# A minibinder for a bacterial MobA/VirD2-like nuclease domain-containing protein

Our target was this MobA/VirD2-like protein sequence: MAYTKIHAITATVDKAVAYICNPDKTDESIYISSYACAPETAAIDFKYTLDHCRENSPNKAYHLIQAFAPGEVSFEEAHQIGKELADKVLEGKYSYVVTTHIDKGHVHNHIIFCAADNIERKR

Our starting binder was: SIQAQIDAQAAAIKVAMEAMKKNPGEKGTIDLGSVPPELMNVDPEVEKLMEEDEKKGPSSTYTIITP

Here is the predicted structure of the unmutated complex.
């Protein structure tokens, strides 16, 4: 059973996305996936959606971490599980970036997603 | 099954998201599911990211200006 935790990002979305996409942690960027955004411009893409949102909230994005026990999953399995989790939570409504970090003894996923949905521009 | 685990995690995350929406700007992490000690801090750089976000966050400037 994987451990998960979540927190809000209020200002530094760009730094968080850059960190989770670090090629040294993601097997030369193999374990980077995105939805409705590009990983290289995700913070800009999120800001665009947020700027067109009718609600004003300090929460700009959310950062979800999903950790696995050593040897629980392969790298590819972890990444697919992370994408499936994001799809279940977000239901295709929110832009996200999913990365799998493989540089530690614990494989873990990072999922950063926009706080406003793409269709209704709501929070 | 793995699918059942994903469904349970997704449900818990949605509950946590609703809690965070009710308290926007509130700092802190919501832990979901079992918490073995060795998994509590798998990526310590996340703490640094959260600290930097808190320093640059909305606590001082953005909340004083409304159009």
């Amino acid at each position: 059973m994987a451990y998960t935790k979540i927190h809000a990002i209020t200002a530094t979305v760009d730094k968080a996305v850059a960190y989770i996409c670090n090629p040294d942690k993601t097997d030369e960027s193999i374990y980077i996936s995105s939805y409705a955004c590009a990983p290289e411009t995700a913070a800009i893409d999120f800001k665009y959606t947020l700027d067109h949102c009718r609600e004003n909230s300090p929460n700009k994005a959310y950062h979800l971490i999903q950790a696995f026990a050593p040897g629980e999953v392969s790298f590819e399995e972890a990444h697919q599980i992370g994408k499936e989790l994001a799809d279940k939570v977000l239901e295709g409504k929110y832009s996200y970036v999913v990365t799998t970090h493989i540089d530690k003894g614990h494989v873990h996923n990072h999922i950063i997603f926009c706080a406003a949905d793409n269709i209704e521009r709501k929070r | 099954s793995i699918q059942a685990q994903i469904d349970a995690q997704a449900a818990a995350i949605k509950v946590a998201m609703e809690a965070m929406k009710k308290n926007p700007g509130e700092k802190g992490t919501i832990d979901l599911g079992s918490v073995p000690p060795e998994l509590m801090n798998v990526d310590p750089e996340v703490e640094k990211l959260m600290e930097e976000d808190e320093k640059k966050g909305p606590s001082s400037t953005y909340t004083i200006i409304t159009p």

Every structure and every verdict on binding here came from computation, and none was measured.

## The binder's strands and central loop

We began with Gln5Asn/Tyr62Trp, which left predicted binding about the same. In the binder's first helix, Gln5 had only grazed the target's Met1 and Ala2, and asparagine made no lasting contact. Position 62, in the second strand, had none with either ring. We kept the starting binder as the parent sequence.

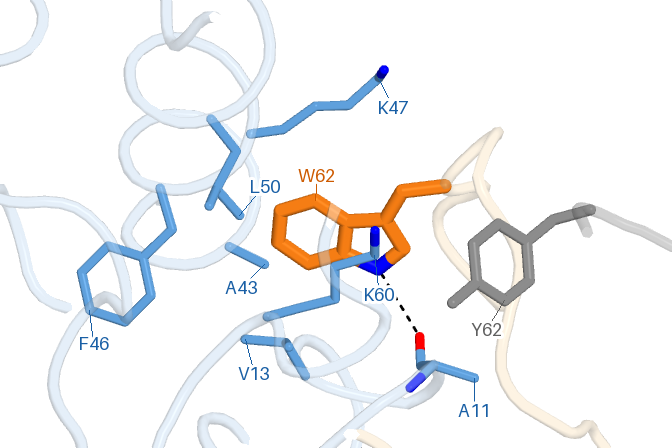
Tyr62Trp near target Phe46, Lys47 and Leu50, with the old binder overlaid on the new pose, the old side chain gray, the new one orange and target residues blue. Only one of the repeated predictions is pictured each time, with dashes for its possible hydrogen bonds; the text goes by what most predictions agree on, which may be fewer bonds.

Next door, Thr63Glu was also expected to bind much like the parent sequence. Neither threonine nor glutamate held onto the target, so the new charge apparently had no partner.

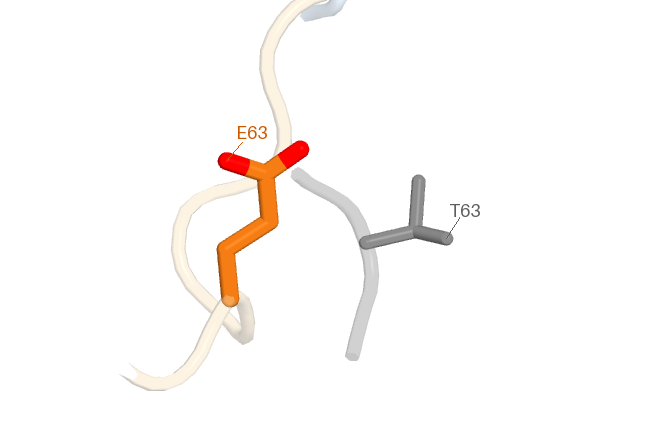
Thr63Glu, with the old binder overlaid on the new pose and no target residue near enough to draw.

Asp43Pro, in the central loop, made little difference to predicted binding. That may surprise you, because the aspartate had hydrogen-bonded to the target's Tyr19, His101, His108 and His110, whereas proline just rested against His108. The pose shifted, and new contacts from the first helix may have compensated.

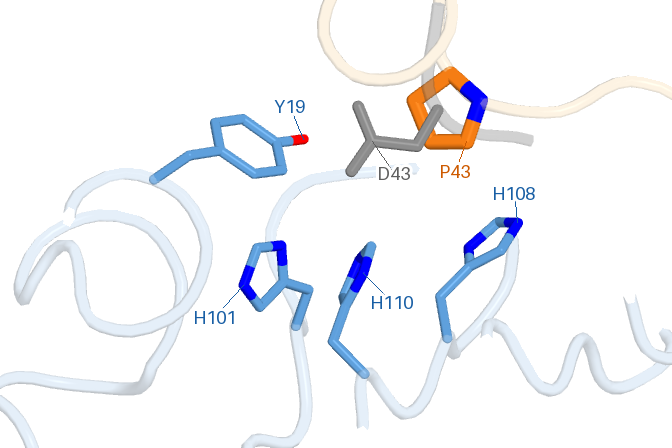
Asp43Pro beside target Tyr19, His101, His108 and His110.

Pro24Ser/Gly28Thr was neither a better nor a poorer predicted binder. In the loop after the first helix, serine kept proline's contact with target Pro58 and added a hydrogen bond to Ser57, but the binder's Gly25 lost its bond to Asn59. Position 28, in the first strand, still only skimmed the target.

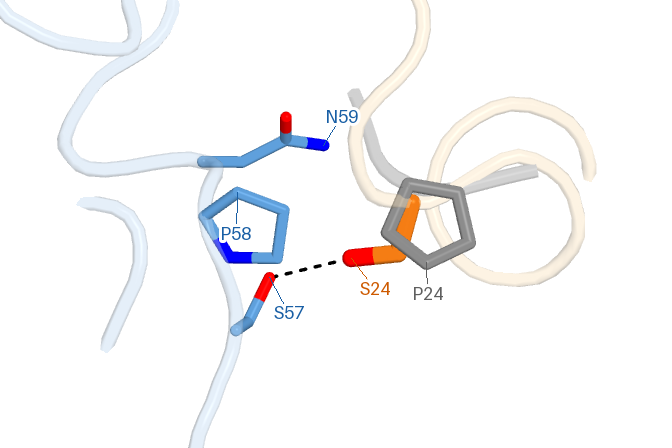
Pro24Ser beside target Ser57, Pro58 and Asn59.

## The two helices and the loop between the strands

With Ile13Val, expected binding held steady. This first-helix isoleucine had nestled against the target's hydrophobic Leu64, Leu85 and Val89. The shorter valine let go of Leu85 but kept the others, which seemed to be enough.

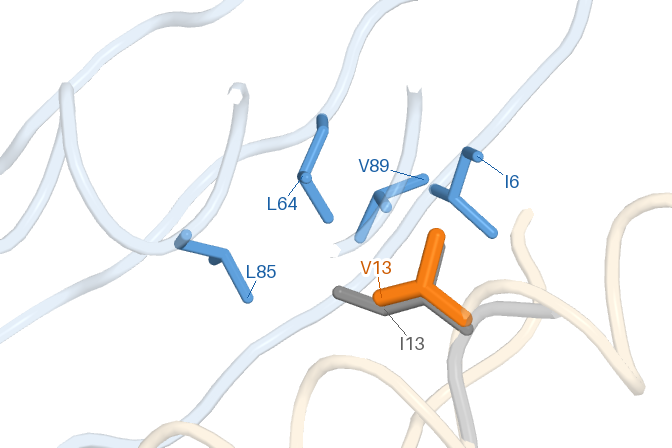
Ile13Val among target Ile6, Leu64, Leu85 and Val89.

Val42Asp/Met50Ala had no clear effect on predicted binding. In the central loop, position 42 traded packing against target Ala67, His106 and His108 for a hydrogen bond to Tyr3 and a salt bridge to Lys5. In the second helix, alanine gave up methionine's contact with target His7. Gains and losses may have cancelled.

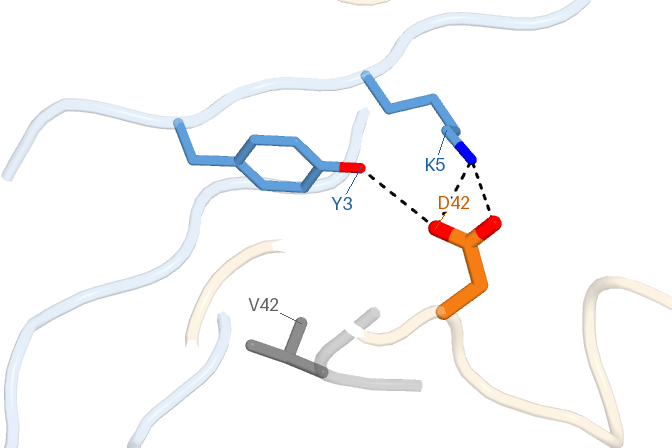
Val42Asp beside target Tyr3 and Lys5, with the old binder overlaid on the new pose.

Predicted binding was similarly unmoved by Asp7Asn/Asp53Ser. In the first helix, a salt bridge to target Lys88 became a neutral hydrogen bond. In the second, Asp53 had gripped the target's Thr10–Thr12 loop, where backbone amides offered natural partners for a carboxylate. Serine lost Thr12 but still bonded to the backbone of Thr10 and Ala11.

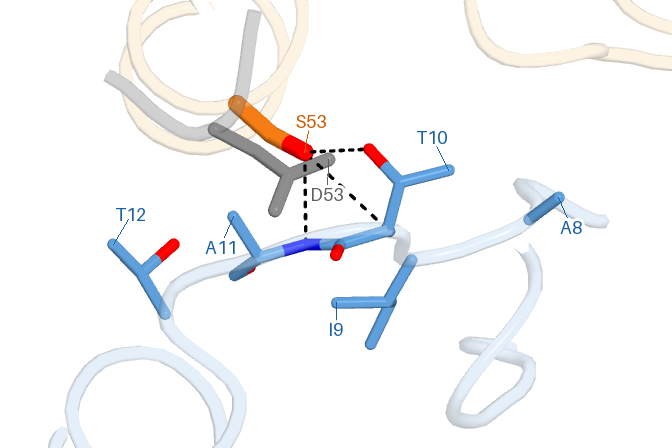
Asp53Ser against target residues Ala8 through Thr12.

Ala16Val/Asp53Glu was expected to be about as strong a binder as the parent sequence. Position 16, in the first helix, hardly reached target Ile6 before or after. Glutamate, although longer, reproduced aspartate's hydrogen bonds to the target loop.

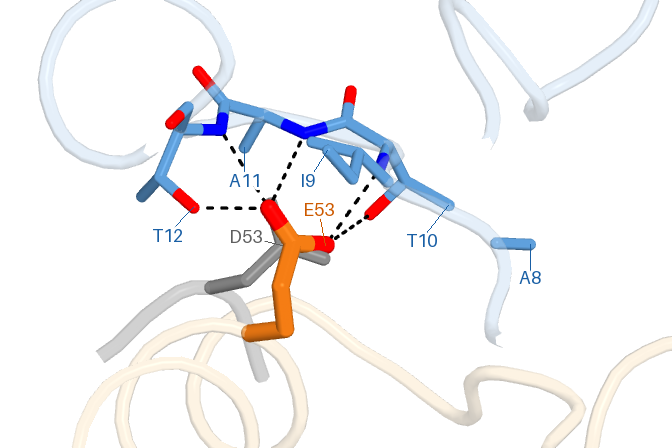
Asp53Glu beside target Ile9, Thr10, Ala11 and Thr12.

Back in the first helix, Gln5Tyr/Met20Leu left the binding prediction essentially unchanged. Tyrosine lay against target Ala2 and hydrogen-bonded to Gln66, but the binder's Gln9 lost its own bond to Gln66. Leucine preserved methionine's packing on target Ile6, His7 and Tyr62 and added a backbone hydrogen bond to Asn59.

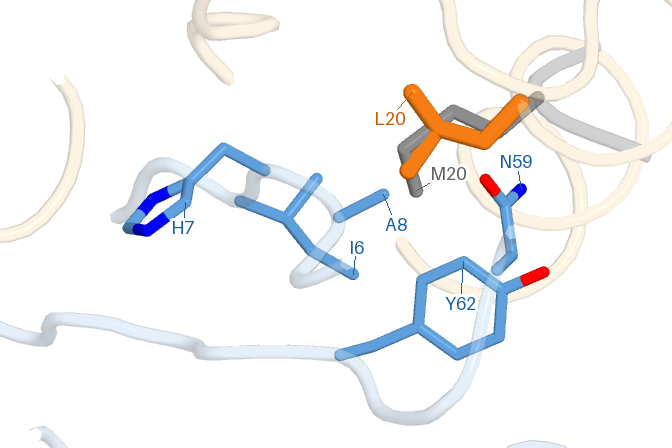
Met20Leu near target Ile6, His7, Asn59 and Tyr62.

Leu32Asn/Asp53Glu also came out level in predicted binding. Glutamate again held the target loop. Just beyond the first strand, however, position 32 lost both its packing and its backbone pairing with target Thr4, and the binder's Ile30 unpaired from Ile6. This pairing appeared dispensable. None of these designs had replaced the parent sequence.

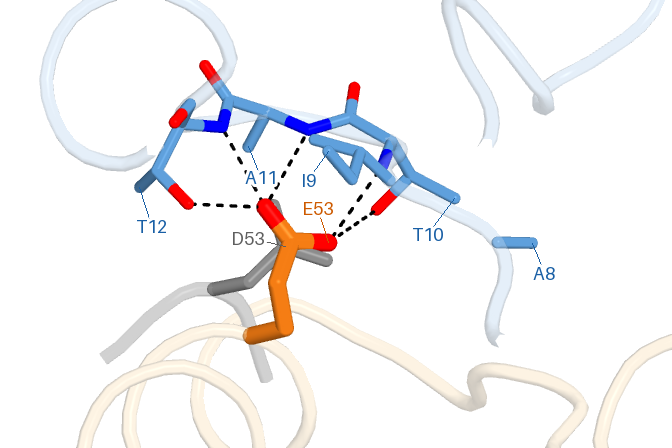
Asp53Glu with target residues Ala8 through Thr12.

## The second helix and the target's N-terminal strand

Val46Ala, in the second helix, was predicted to boost binding and became the parent sequence. Valine had touched target Ile65, while alanine sat against Tyr19. Elsewhere, the binder's Met17 gained packing on target Ile6 and Tyr62.

The larger change was in the strands. The first lost contacts with the target's N-terminal strand, and the second now lay along it. Perhaps the smaller side chain let the binder settle differently, though the local contacts alone did not explain the gain.

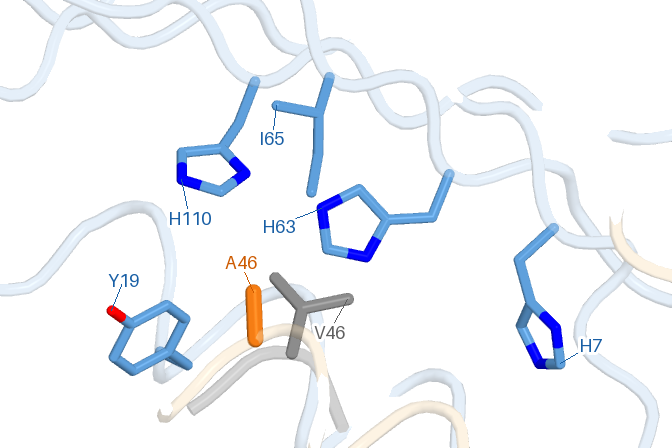
Val46Ala amid target His7, Tyr19, His63, Ile65 and His110.

On that background, Thr63Glu/Thr66Leu was a far better predicted binder, and we carried both mutations forward. Thr63 had by now been resting on target Tyr3, and glutamate kept that contact while adding a hydrogen bond. Just past the strand, leucine retained threonine's backbone pairing with target Ala2, and the binder's Ile65 gained packing on Tyr3.

Remember that Thr63Glu had done nothing when it lay away from the target. It plausibly mattered once it had a partner, but we could not separate its contribution here from that of Thr66Leu.

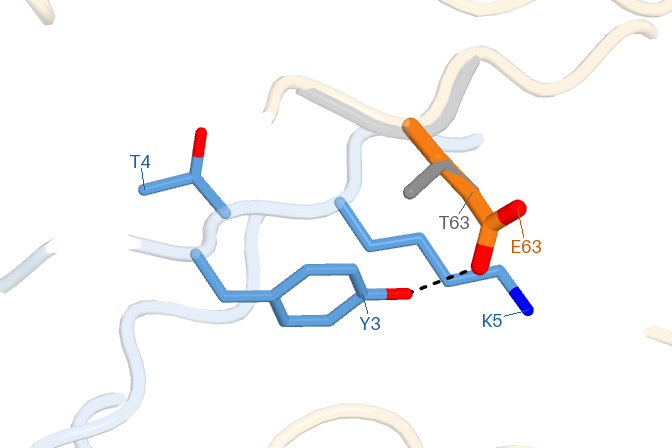
Thr63Glu alongside target Tyr3, Thr4 and Lys5.

Leu49Ala/Tyr62Gln was predicted to diminish binding sharply, so the parent sequence stayed. In the second helix, alanine could no longer reach target Tyr19 as leucine had. In the second strand, position 62 lost its backbone pairing with target Ile6. Glutamine could make the same backbone bonds in principle, so the ring may have helped position the strand. Either mutation, or both, could have been responsible.

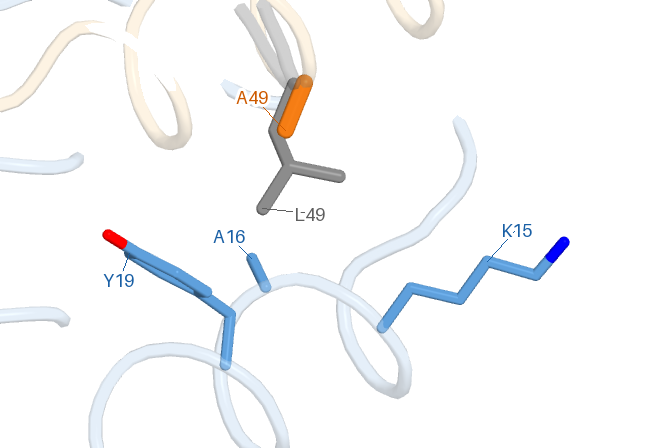
Leu49Ala near target Lys15, Ala16 and Tyr19.

Asp53Tyr, by itself, was expected to be a much weaker binder and was dropped. Tyrosine packed on target His7, Ile9, Ala16 and His63 and hydrogen-bonded to His63, but it abandoned the backbone of Thr10, Ala11 and Thr12. Serine and glutamate, tolerated in earlier designs, had each kept some or all of that grip. The loop therefore seemed to need a well-placed hydrogen-bond acceptor more than an aromatic ring.

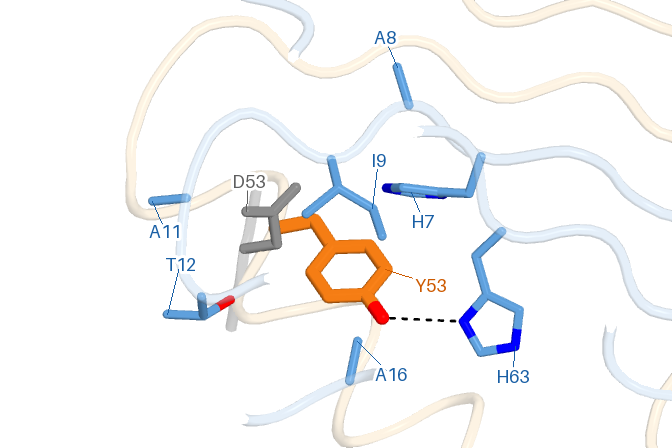
Asp53Tyr among target His7, Ile9, Ala11, Thr12, Ala16 and His63.

## The patch around target Lys88 and the binder's loops

Lys14Leu/Pro36Asp was a better predicted binder and took over as the parent sequence. In the first helix, lysine had packed on target Val89, hydrogen-bonded to the backbone of Lys88 and formed a salt bridge with Glu91. Leucine merely brushed Val89. Position 36, in the central loop, had no lasting contact either way. The binder's Pro58 gained a contact with target Thr10, but the contacts offered no convincing explanation for the gain.

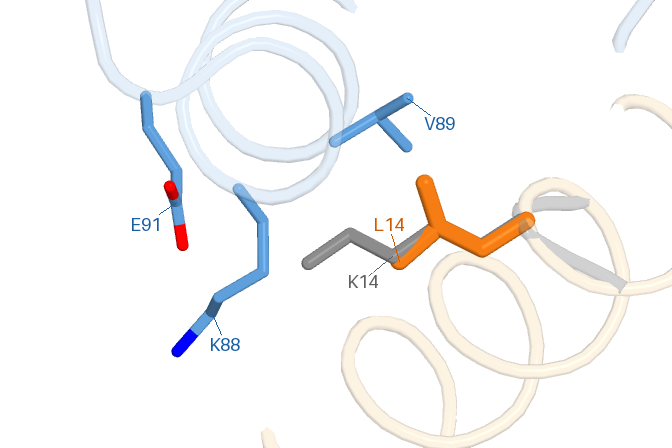
Lys14Leu beside target Lys88, Val89 and Glu91.

In the same helix, Gln5Arg/Ala10Ile was expected to be a weaker binder, and we did not keep it. Arginine exchanged packing on target Met1 for a hydrogen bond to its backbone, contact with Ala2 and a salt bridge to Glu72. Isoleucine reached beyond alanine's partner, Lys88, to Leu85 and Val89. Yet the binder's Ile6 lost Glu84 and Leu85, and its Gln9 lost the bond to Met1. The larger side chains may have crowded out their neighbors.

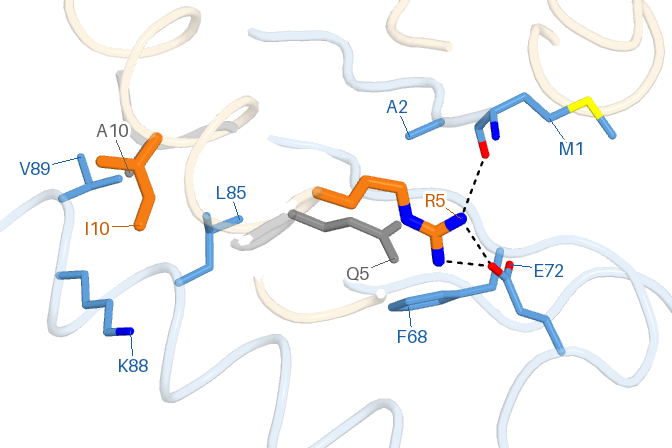
Gln5Arg/Ala10Ile with target Met1, Ala2, Glu72, Leu85, Lys88 and Val89.

Leu14Phe/Ser59Val was a far poorer predicted binder, leaving the parent sequence in place. Phenylalanine made firmer contact with target Val89 than leucine had. In the loop before the second strand, serine had hydrogen-bonded to target Thr10 and the backbone of Ala8, whereas valine, with no hydroxyl, only packed there and on His7. The binder's Asp53 also lost His7. Disrupting this polar network was a plausible cause, although neither mutation was tried alone.

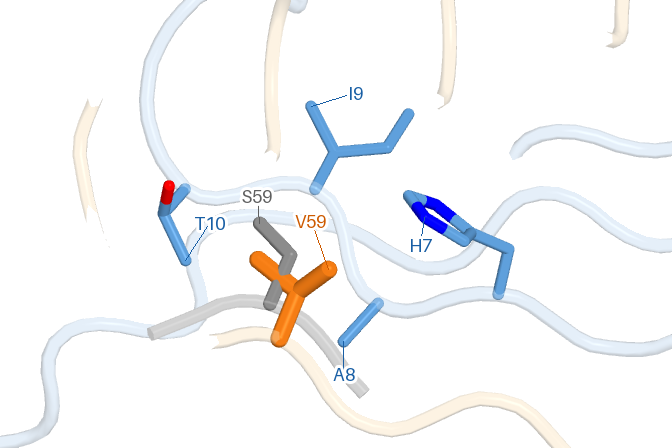
Ser59Val against target His7, Ala8, Ile9 and Thr10.

## The whole interface

The best design combined Lys14Leu/Pro36Asp/Val46Ala/Thr63Glu/Thr66Leu. It was expected to be a far stronger binder than the start, and its interface was modelled with confidence.

Its sequence was: SIQAQIDAQAAAILVAMEAMKKNPGEKGTIDLGSVDPELMNVDPEAEKLMEEDEKKGPSSTYEIILP

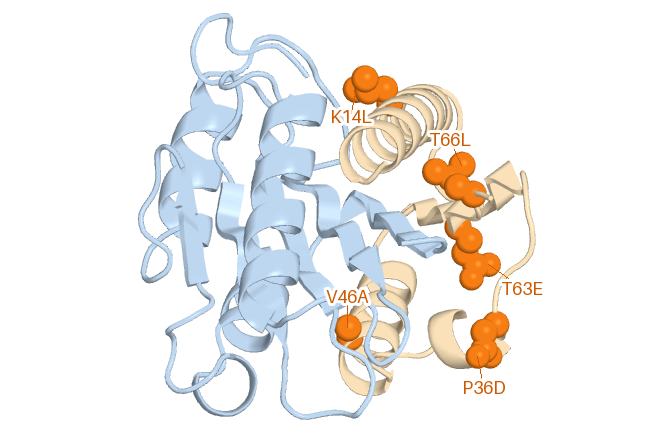
The whole final complex, with the target pale blue, the binder pale orange and side chains that differ from the start as orange spheres.

So what did this target want? The predictions favored a binder whose residues 60 to 66 paired, backbone to backbone, with the target's Ala2–Ala8 stretch. Alanine at binder position 46 accompanied that arrangement, and Glu63, facing target Tyr3, improved predicted binding together with Leu66.

At the target's Ala8–Thr12 segment, they favored hydrogen-bonding side chains: Asp53, with glutamate or serine tolerated in earlier designs, and probably Ser59. Hydrophobic packing came from the binder's Ile6 and Ile13 around target Leu85, Met17 and Met20 around target Ile6 and Tyr62, and Leu49 on target Tyr19. The binder's Asp43 bonded to a cluster of target histidines, though it had been replaceable in the starting design.

The predictions argued against tyrosine at binder position 53 and, with the blame unresolved within each pair, against Leu49Ala/Tyr62Gln, Leu14Phe/Ser59Val and Gln5Arg/Ala10Ile. Overall, they favored preserving strand pairing and hydrogen bonds to the target's backbone over adding bulk.